Researcher: The target is a response regulator receiver protein from Chloroflexales, and the binder is a 94-residue minibinder.

Target: MHILIIDDEPDLCWALERMLKADGVTVTAVGLGAAALDLVRQYDFALAFIDAILPDSHGMQVAQQIHALSPHTRLVMMSGYYYEEDRTLSQVPLVGFLAKPFLRADVQAMLQHAFADEAQQQEAWVWPTSC

Starting design: MTVREFAQATDDKLMAKYGARVLAVDYEDLDDTTYSVAVVISDDVDPADVLADIREVADIPAKVEVRHKPGPGGRKGYKAIVLEIARSEFAPEN

The predicted pose of the binder on its target:
């Protein structure tokens, strides 16, 4: 499984990659919308985390373009609290929305939600939610 | 103590105090002589408090860098607290 992170903040990308690390999961992070689109043309991503504000574009525009290129790629938008109202105007089917700063539990819940139909193959070993 | 044990103990201590506001605690090789140990945490946490908490795990000489990325338009962001520590401060990994 290949996951894409589209965010220009290196420390946040680093933290999110650490939360996502698991057997059979490859994570790629890019800081520009243009770089993300180049990757989506070349590789299949099961999931993309997309920052609402990127240096070269608006995250929702990148999400629309990814959906057009790869309709099966699950899309999660990431934004600060101030942008939560903009989430309601999305024209792209999003799996969900992560408010920054998001919690480890929020990321885990988002993964379980995004892959609910495929959870039988990997759900037991991605991240235990409780014991 | 190895650097791995230090990073884990730091994560445990910070999670106990700050809970889910701790996004990540881990280490990396910075160069042949130095580890980088980093904490990424919600920006509503004072980095001076986090540094004091880290020093309670082990009081090790470190070059400290704090990076603060405030959220755009006054939204909440995060802080990265990075400790550069000589490899000699830690026991070897196996």
């Amino acid at each position: 499984m290949h996951i894409l992170i589209i965010d220009d903040e290196p420390d946040l990308c680093w933290a999110l990659e650490r939360m996502l690390k698991a057997d059979g999961v490859t994570v790629t992070a890019v800081g520009l919308g243009a770089a993300a689109l180049d990757l989506v043309r070349q590789y299949d991503f099961a999931l993309a985390f997309i920052d609402a504000i990127l240096p070269d574009s608006h995250g929702m525009q990148v999400a629309q373009q990814i959906h057009a290129l790869s309709p099966h790629t699950r899309l999660v938008m990431m934004s600060g609290y101030y942008y939560e109202e903009d989430r309601t105007l999305s024209q792209v089917p999003l799996v969900g929305f992560l408010a920054k700063p998001f919690l480890r539990a929020d990321v885990q819940a988002m993964l379980q939600h995004a892959f609910a139909d495929e959870a039988q193959q990997q759900e037991a070993w991605v991240w235990p939610t409780s014991c | 103590m190895t650097v791995r044990e230090f990073a884990q103990a730091t994560d445990d201590k910070l999670m106990a105090k700050y809970g889910a506001r701790v996004l990540a605690v881990d280490y990396e090789d910075l160069d042949d002589t130095t580890y980088s140990v980093a904490v990424v945490i919600s920006d509503d946490v004072d980095p001076a408090d986090v540094l004091a908490d880290i020093r309670e795990v082990a009081d090790i000489p470190a070059k400290v860098e704090v990076r603060h990325k405030p959220g755009p338009g006054g939204r909440k962001g995060y802080k990265a607290i990075v400790l550069e520590i000589a490899r000699s401060e830690f026991a070897p990994e196996n």

How does the binder sit?

Modeller: The structures are model-generated, and every effect on binding is predicted from them, not measured. The binder lays its sheet against the target helix carrying D11, L12, W14, A15 and R18. Binder A24, A38 and V40 pack around W14, binder D26 and E28 form salt bridges with R18, and binder R67 pairs with target D11. Target R104 meets the binder's own D11 and makes a backbone hydrogen bond with binder L23.

Researcher: What does Y78N do, in the binder's fourth strand?

Modeller: It is predicted to be strongly deleterious. Y78 rests against target L12, whereas the asparagine variant has no reliable pose. A small amide probably cannot cover the leucine as the ring does.

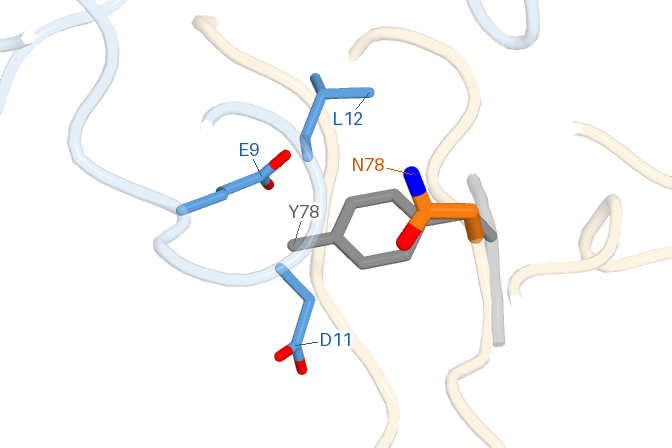
Y78N laid onto the earlier pose, with the old side chain gray, the new one orange, and target E9, D11 and L12 blue. Dashes in these pictures mark polar contacts in a single prediction; the description keeps to bonds found in a majority of the models.

Researcher: And A38R, in the second strand?

Modeller: That swap is expected to help. Alanine touches only target W14, while arginine keeps that contact and adds a salt bridge to target D11. Its long stem and charged tip appear to suit a ring with an acid beside it. This becomes the best design so far.

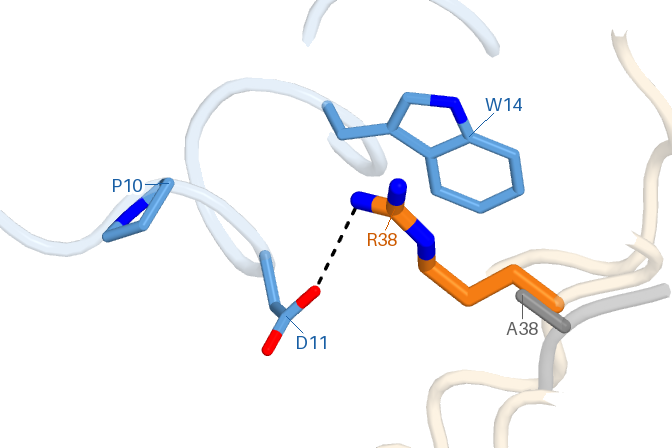
A38R beside target P10, D11 and W14.

Researcher: What if R38M follows?

Modeller: The variant is predicted to bind more weakly. Methionine still lies against target W14 but cannot form the salt bridge to target D11, which suggests that length alone is not enough. R38 stays.

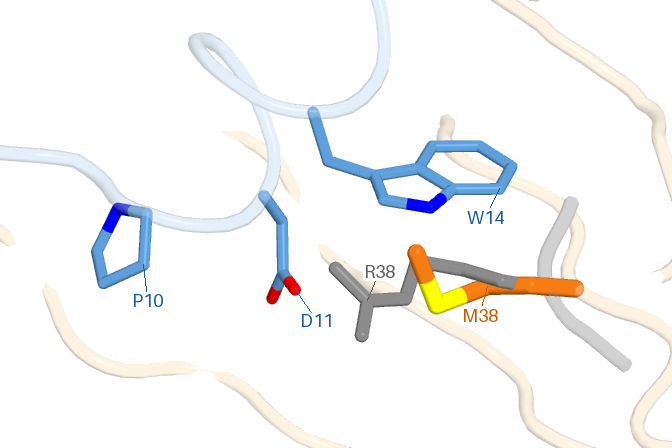
R38M with target P10, D11 and W14.

Researcher: How does Y78R fare?

Modeller: By the model, it is far less likely to bind. Tyrosine's packing against target L12 gives way to an uncertain placement of the binder. Although target acids are nearby, a flexible positive side chain seems a poor substitute for the ring.

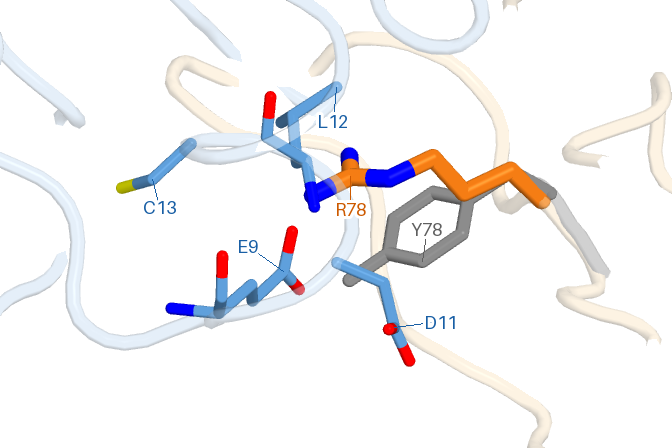
Y78R overlaid on the earlier pose, near target E9, D11, L12 and C13.

Researcher: What about E28F, in the first strand?

Modeller: It is expected to hurt badly. E28 pairs with target R18, and with phenylalanine no dependable complex emerges. Lost charge, added bulk or both could be responsible.

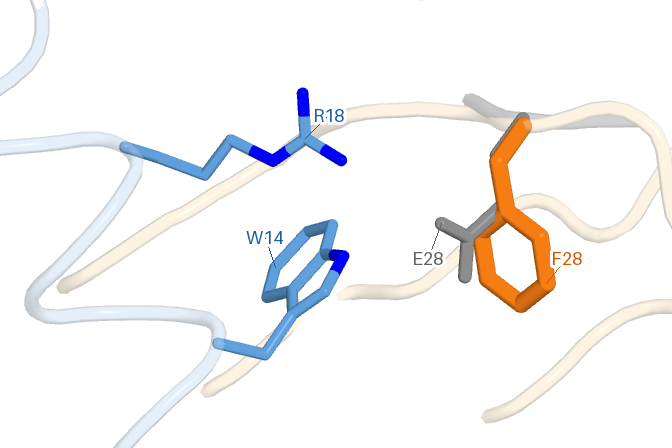
E28F placed on the earlier pose, beside target W14 and R18.

Researcher: And the loop swap K76L?

Modeller: This one is predicted to be beneficial. Both lysine and leucine contact target P101, so the contacts alone do not explain the gain. Leucine may suit the nonpolar proline ring because it has no charge to keep solvated. The best design so far is now A38R+K76L.

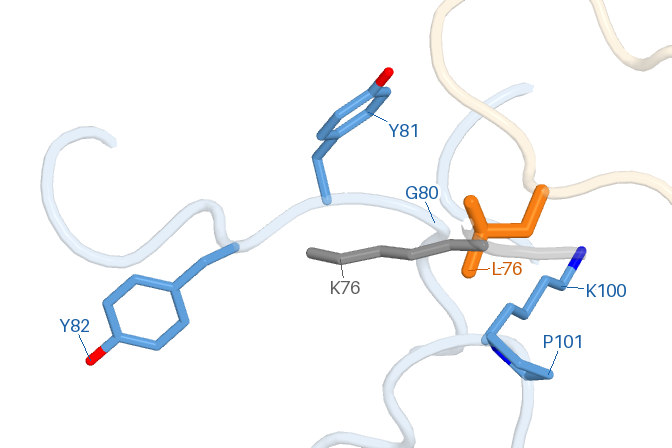
K76L among target G80, Y81, Y82, K100 and P101.

Researcher: On that background, what does E28V do?

Modeller: Much weaker binding is predicted. Here E28 lies against target W14, hydrogen-bonds to it and pairs with target R18. Valine only grazes R18, and binder M15 also loses its contact with target R104. A short nonpolar branch can supply neither polar interaction, which probably accounts for the drop.

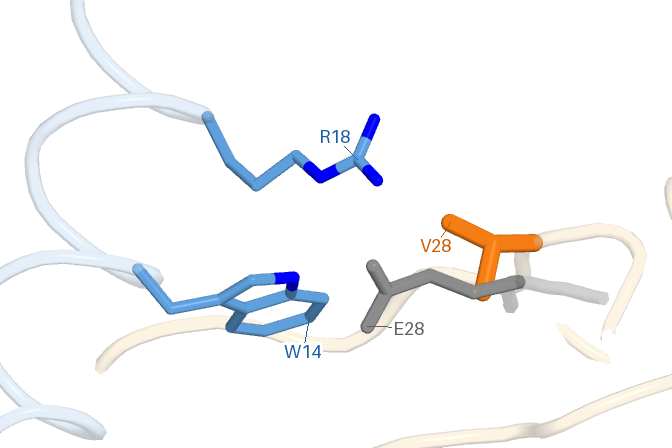
E28V next to target W14 and R18.

Researcher: And E28P?

Modeller: Proline is predicted to be highly deleterious. It removes the carboxylate that engages target W14 and R18, and the binder cannot be placed with confidence. Proline may also distort the strand, but the missing acid is common to all three replacements. E28 is kept.

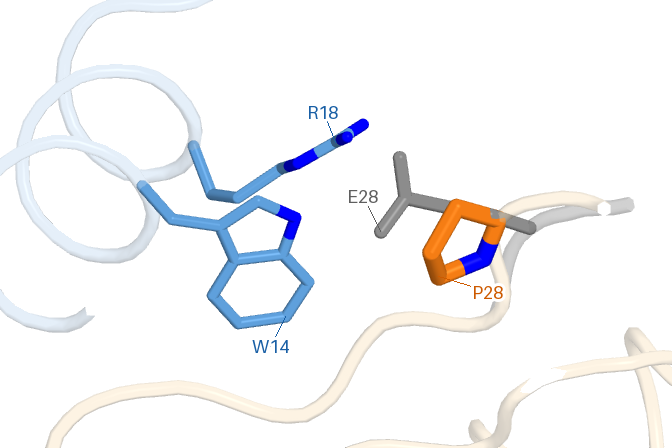
E28P superimposed on the earlier pose, with target W14 and R18.

Researcher: What happens with A80Y, in the fourth strand?

Modeller: The model makes binding far less likely. Binder A80 sits against target D11, and the tyrosine variant finds no convincing arrangement. There is probably room for a methyl group here but not a large ring.

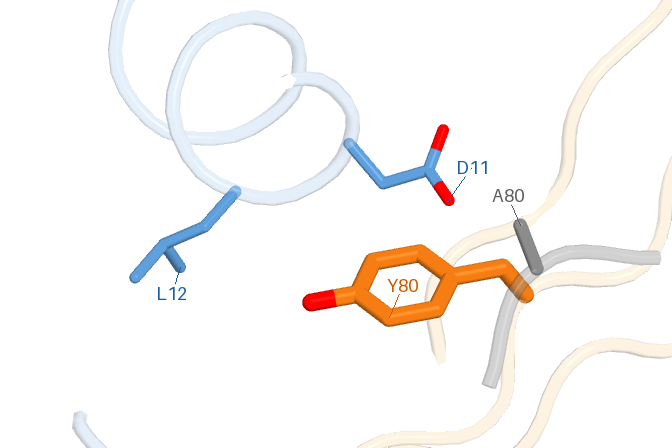
A80Y near target D11 and L12.

Researcher: How does the trial of D26N, in the first strand, turn out?

Modeller: It is expected to hurt a great deal. Asparagine preserves the packing against target W14 and R18 but loses the salt bridge to R18. Because the two side chains are nearly the same size, the comparison points to the negative charge as what matters.

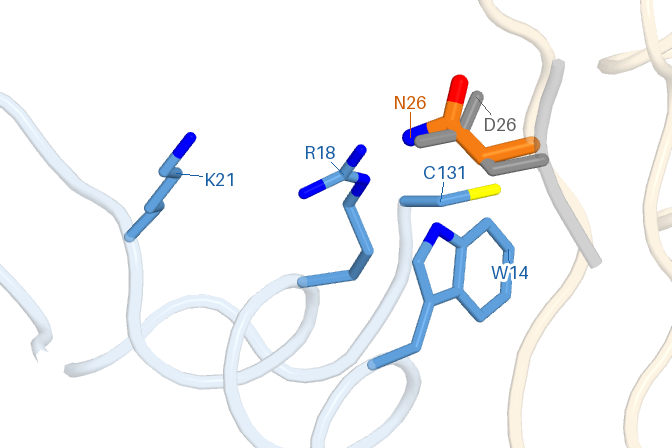
D26N with target W14, R18, K21 and C131.

Researcher: And V22Y, in the loop before that strand?

Modeller: The swap is predicted to be deleterious. Either residue only brushes target R104. Elsewhere, binder R75 gains contact with target Y81, while binder A24 loses target W14. The larger ring may shift the binder without adding useful contact of its own.

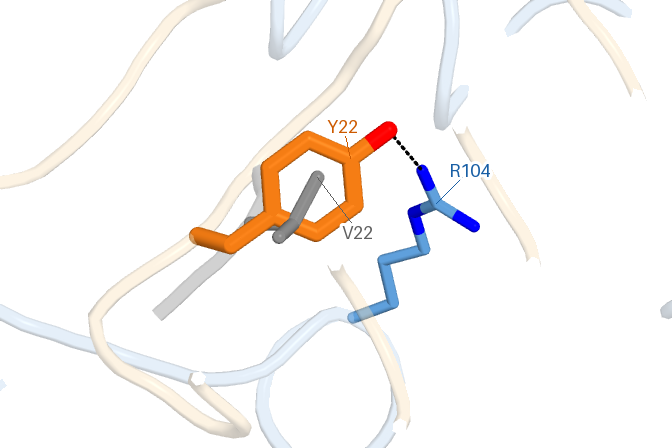
V22Y beside target R104.

Researcher: Back in the second strand, what about R38I?

Modeller: It should bind more weakly, according to the model. Isoleucine maintains contact with target W14 but gives up the salt bridge to target D11. New packing of binder S42 against target P101, and of binder Y78 against target K100, apparently does not compensate.

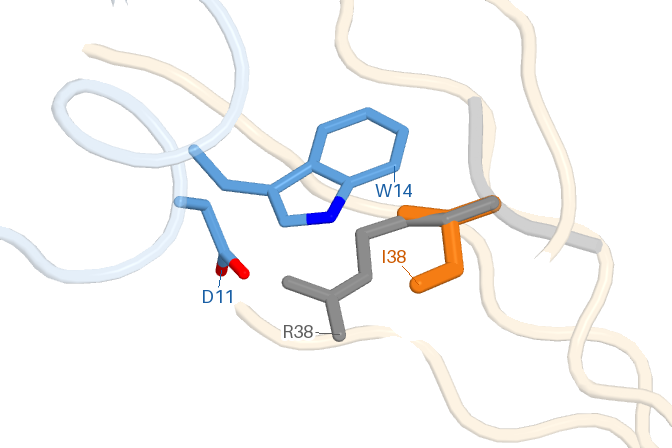
R38I alongside target D11 and W14.

Researcher: What is the prediction for D26Y?

Modeller: A severely deleterious effect is predicted. Aspartate fits against target W14 and R18 and pairs with the arginine, whereas tyrosine leaves the pose unresolved. As with asparagine, the charge is gone, and crowding may add to the problem.

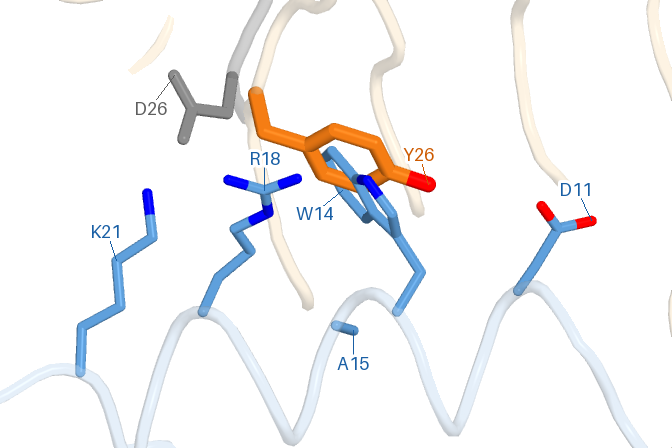
D26Y set on the earlier pose, among target D11, W14, A15, R18 and K21.

Researcher: And R67Q, in the third strand?

Modeller: That variant is much less likely to bind, by the model. The salt bridge to target D11 dwindles to a glancing contact. Binder L23 picks up target L12 and F102, and binder Y78 gains a backbone hydrogen bond with target E9, but these seem not to replace the charge pair.

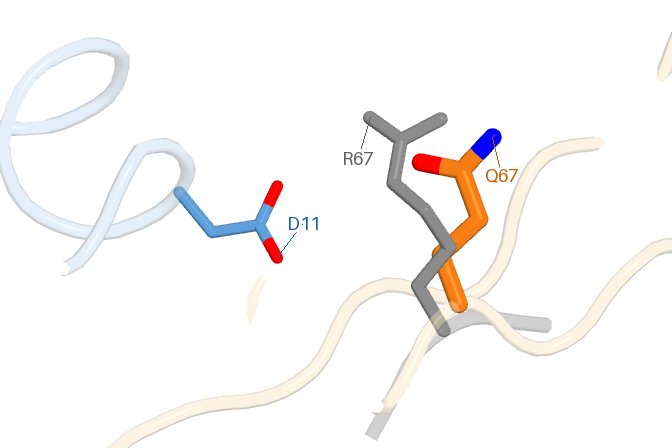
R67Q near target D11.

Researcher: How does R38L compare with the best design so far?

Modeller: Leucine is expected to hurt. It retains target W14 and loses the bridge to target D11, while binder L23 and Y78 gain contacts with target F102 and K100, respectively. Methionine, isoleucine and leucine all fall short of arginine, which suggests that its advantage lies in the charge.

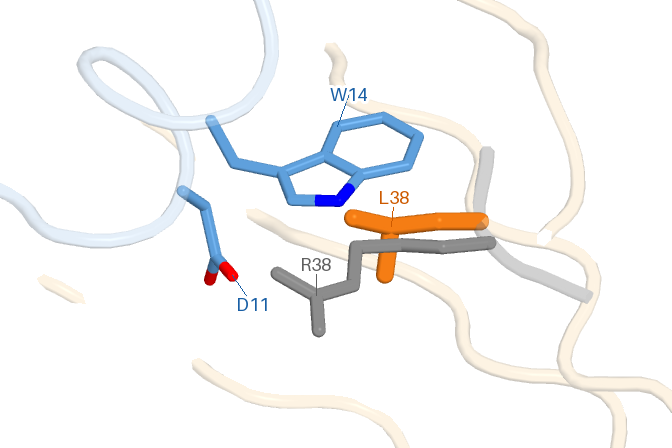
R38L with target D11 and W14.

Researcher: What does S42T do, in the second strand?

Modeller: It is predicted to bind much more tightly. Serine has no consistent target contact, and threonine just reaches target P101. Binder Y78 gains packing against target D11, while binder A20 loses target L103 and binder L23 loses target A15. These changes do not explain so large a gain, though threonine's preference for strands might steady the sheet. S42T joins the best design so far.

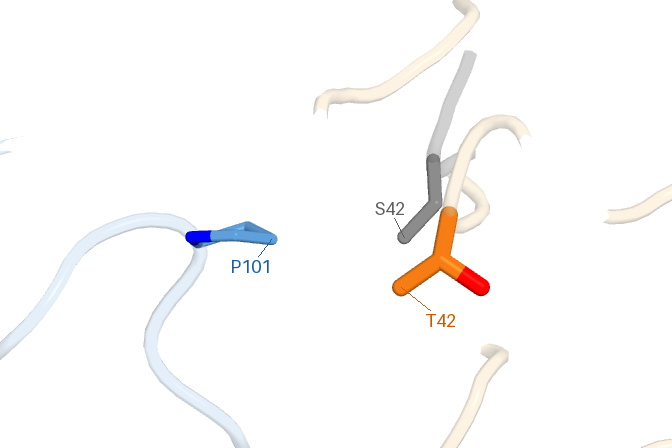
S42T beside target P101.

Researcher: And R67K on that design?

Modeller: The prediction is weaker binding, so R67 stays. Both residues form a salt bridge with target D11, leaving no clear explanation in the contacts. Arginine's broad guanidinium group may offer better hydrogen-bond geometry than lysine's amine.

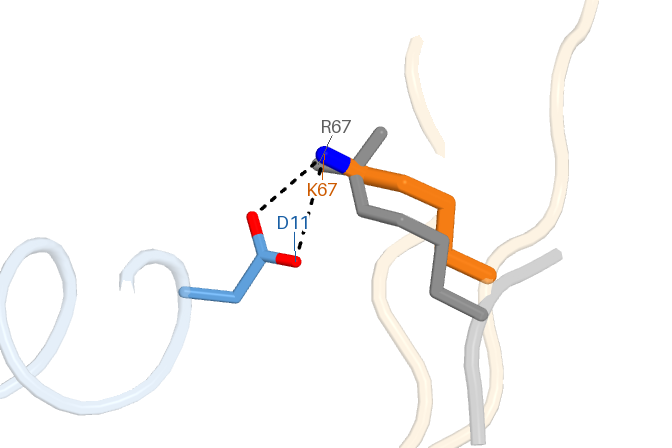
R67K next to target D11.

Researcher: Which design is best overall?

Modeller: A38R+K76L+S42T, which has a confidently modelled interface and is predicted to bind much more tightly than the start.

Its sequence: MTVREFAQATDDKLMAKYGARVLAVDYEDLDDTTYSVRVVITDDVDPADVLADIREVADIPAKVEVRHKPGPGGRLGYKAIVLEIARSEFAPEN

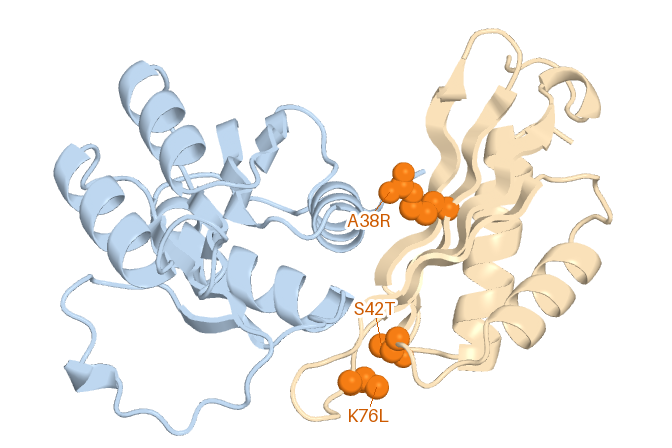
The whole final complex, with the target pale blue, the binder pale orange and the side chains from A38R+K76L+S42T as orange spheres.

Researcher: What does this target want from a binder?

Modeller: The predictions favor a sheet that covers target W14 and matches the charges on either side of it. Binder D26 and E28 supply acids for target R18, while binder R38 and R67 engage target D11, with arginine preferred even to lysine at 67. On the binder, they also favor tyrosine at 78 against target L12, a small alanine at 80, and leucine at 76 and threonine at 42 near target P101.

By the model, the things to avoid are removing either acid, trading the arginines for uncharged residues, replacing the ring at 78 with an amide or a positive side chain, and putting a bulky ring at 80 or 22.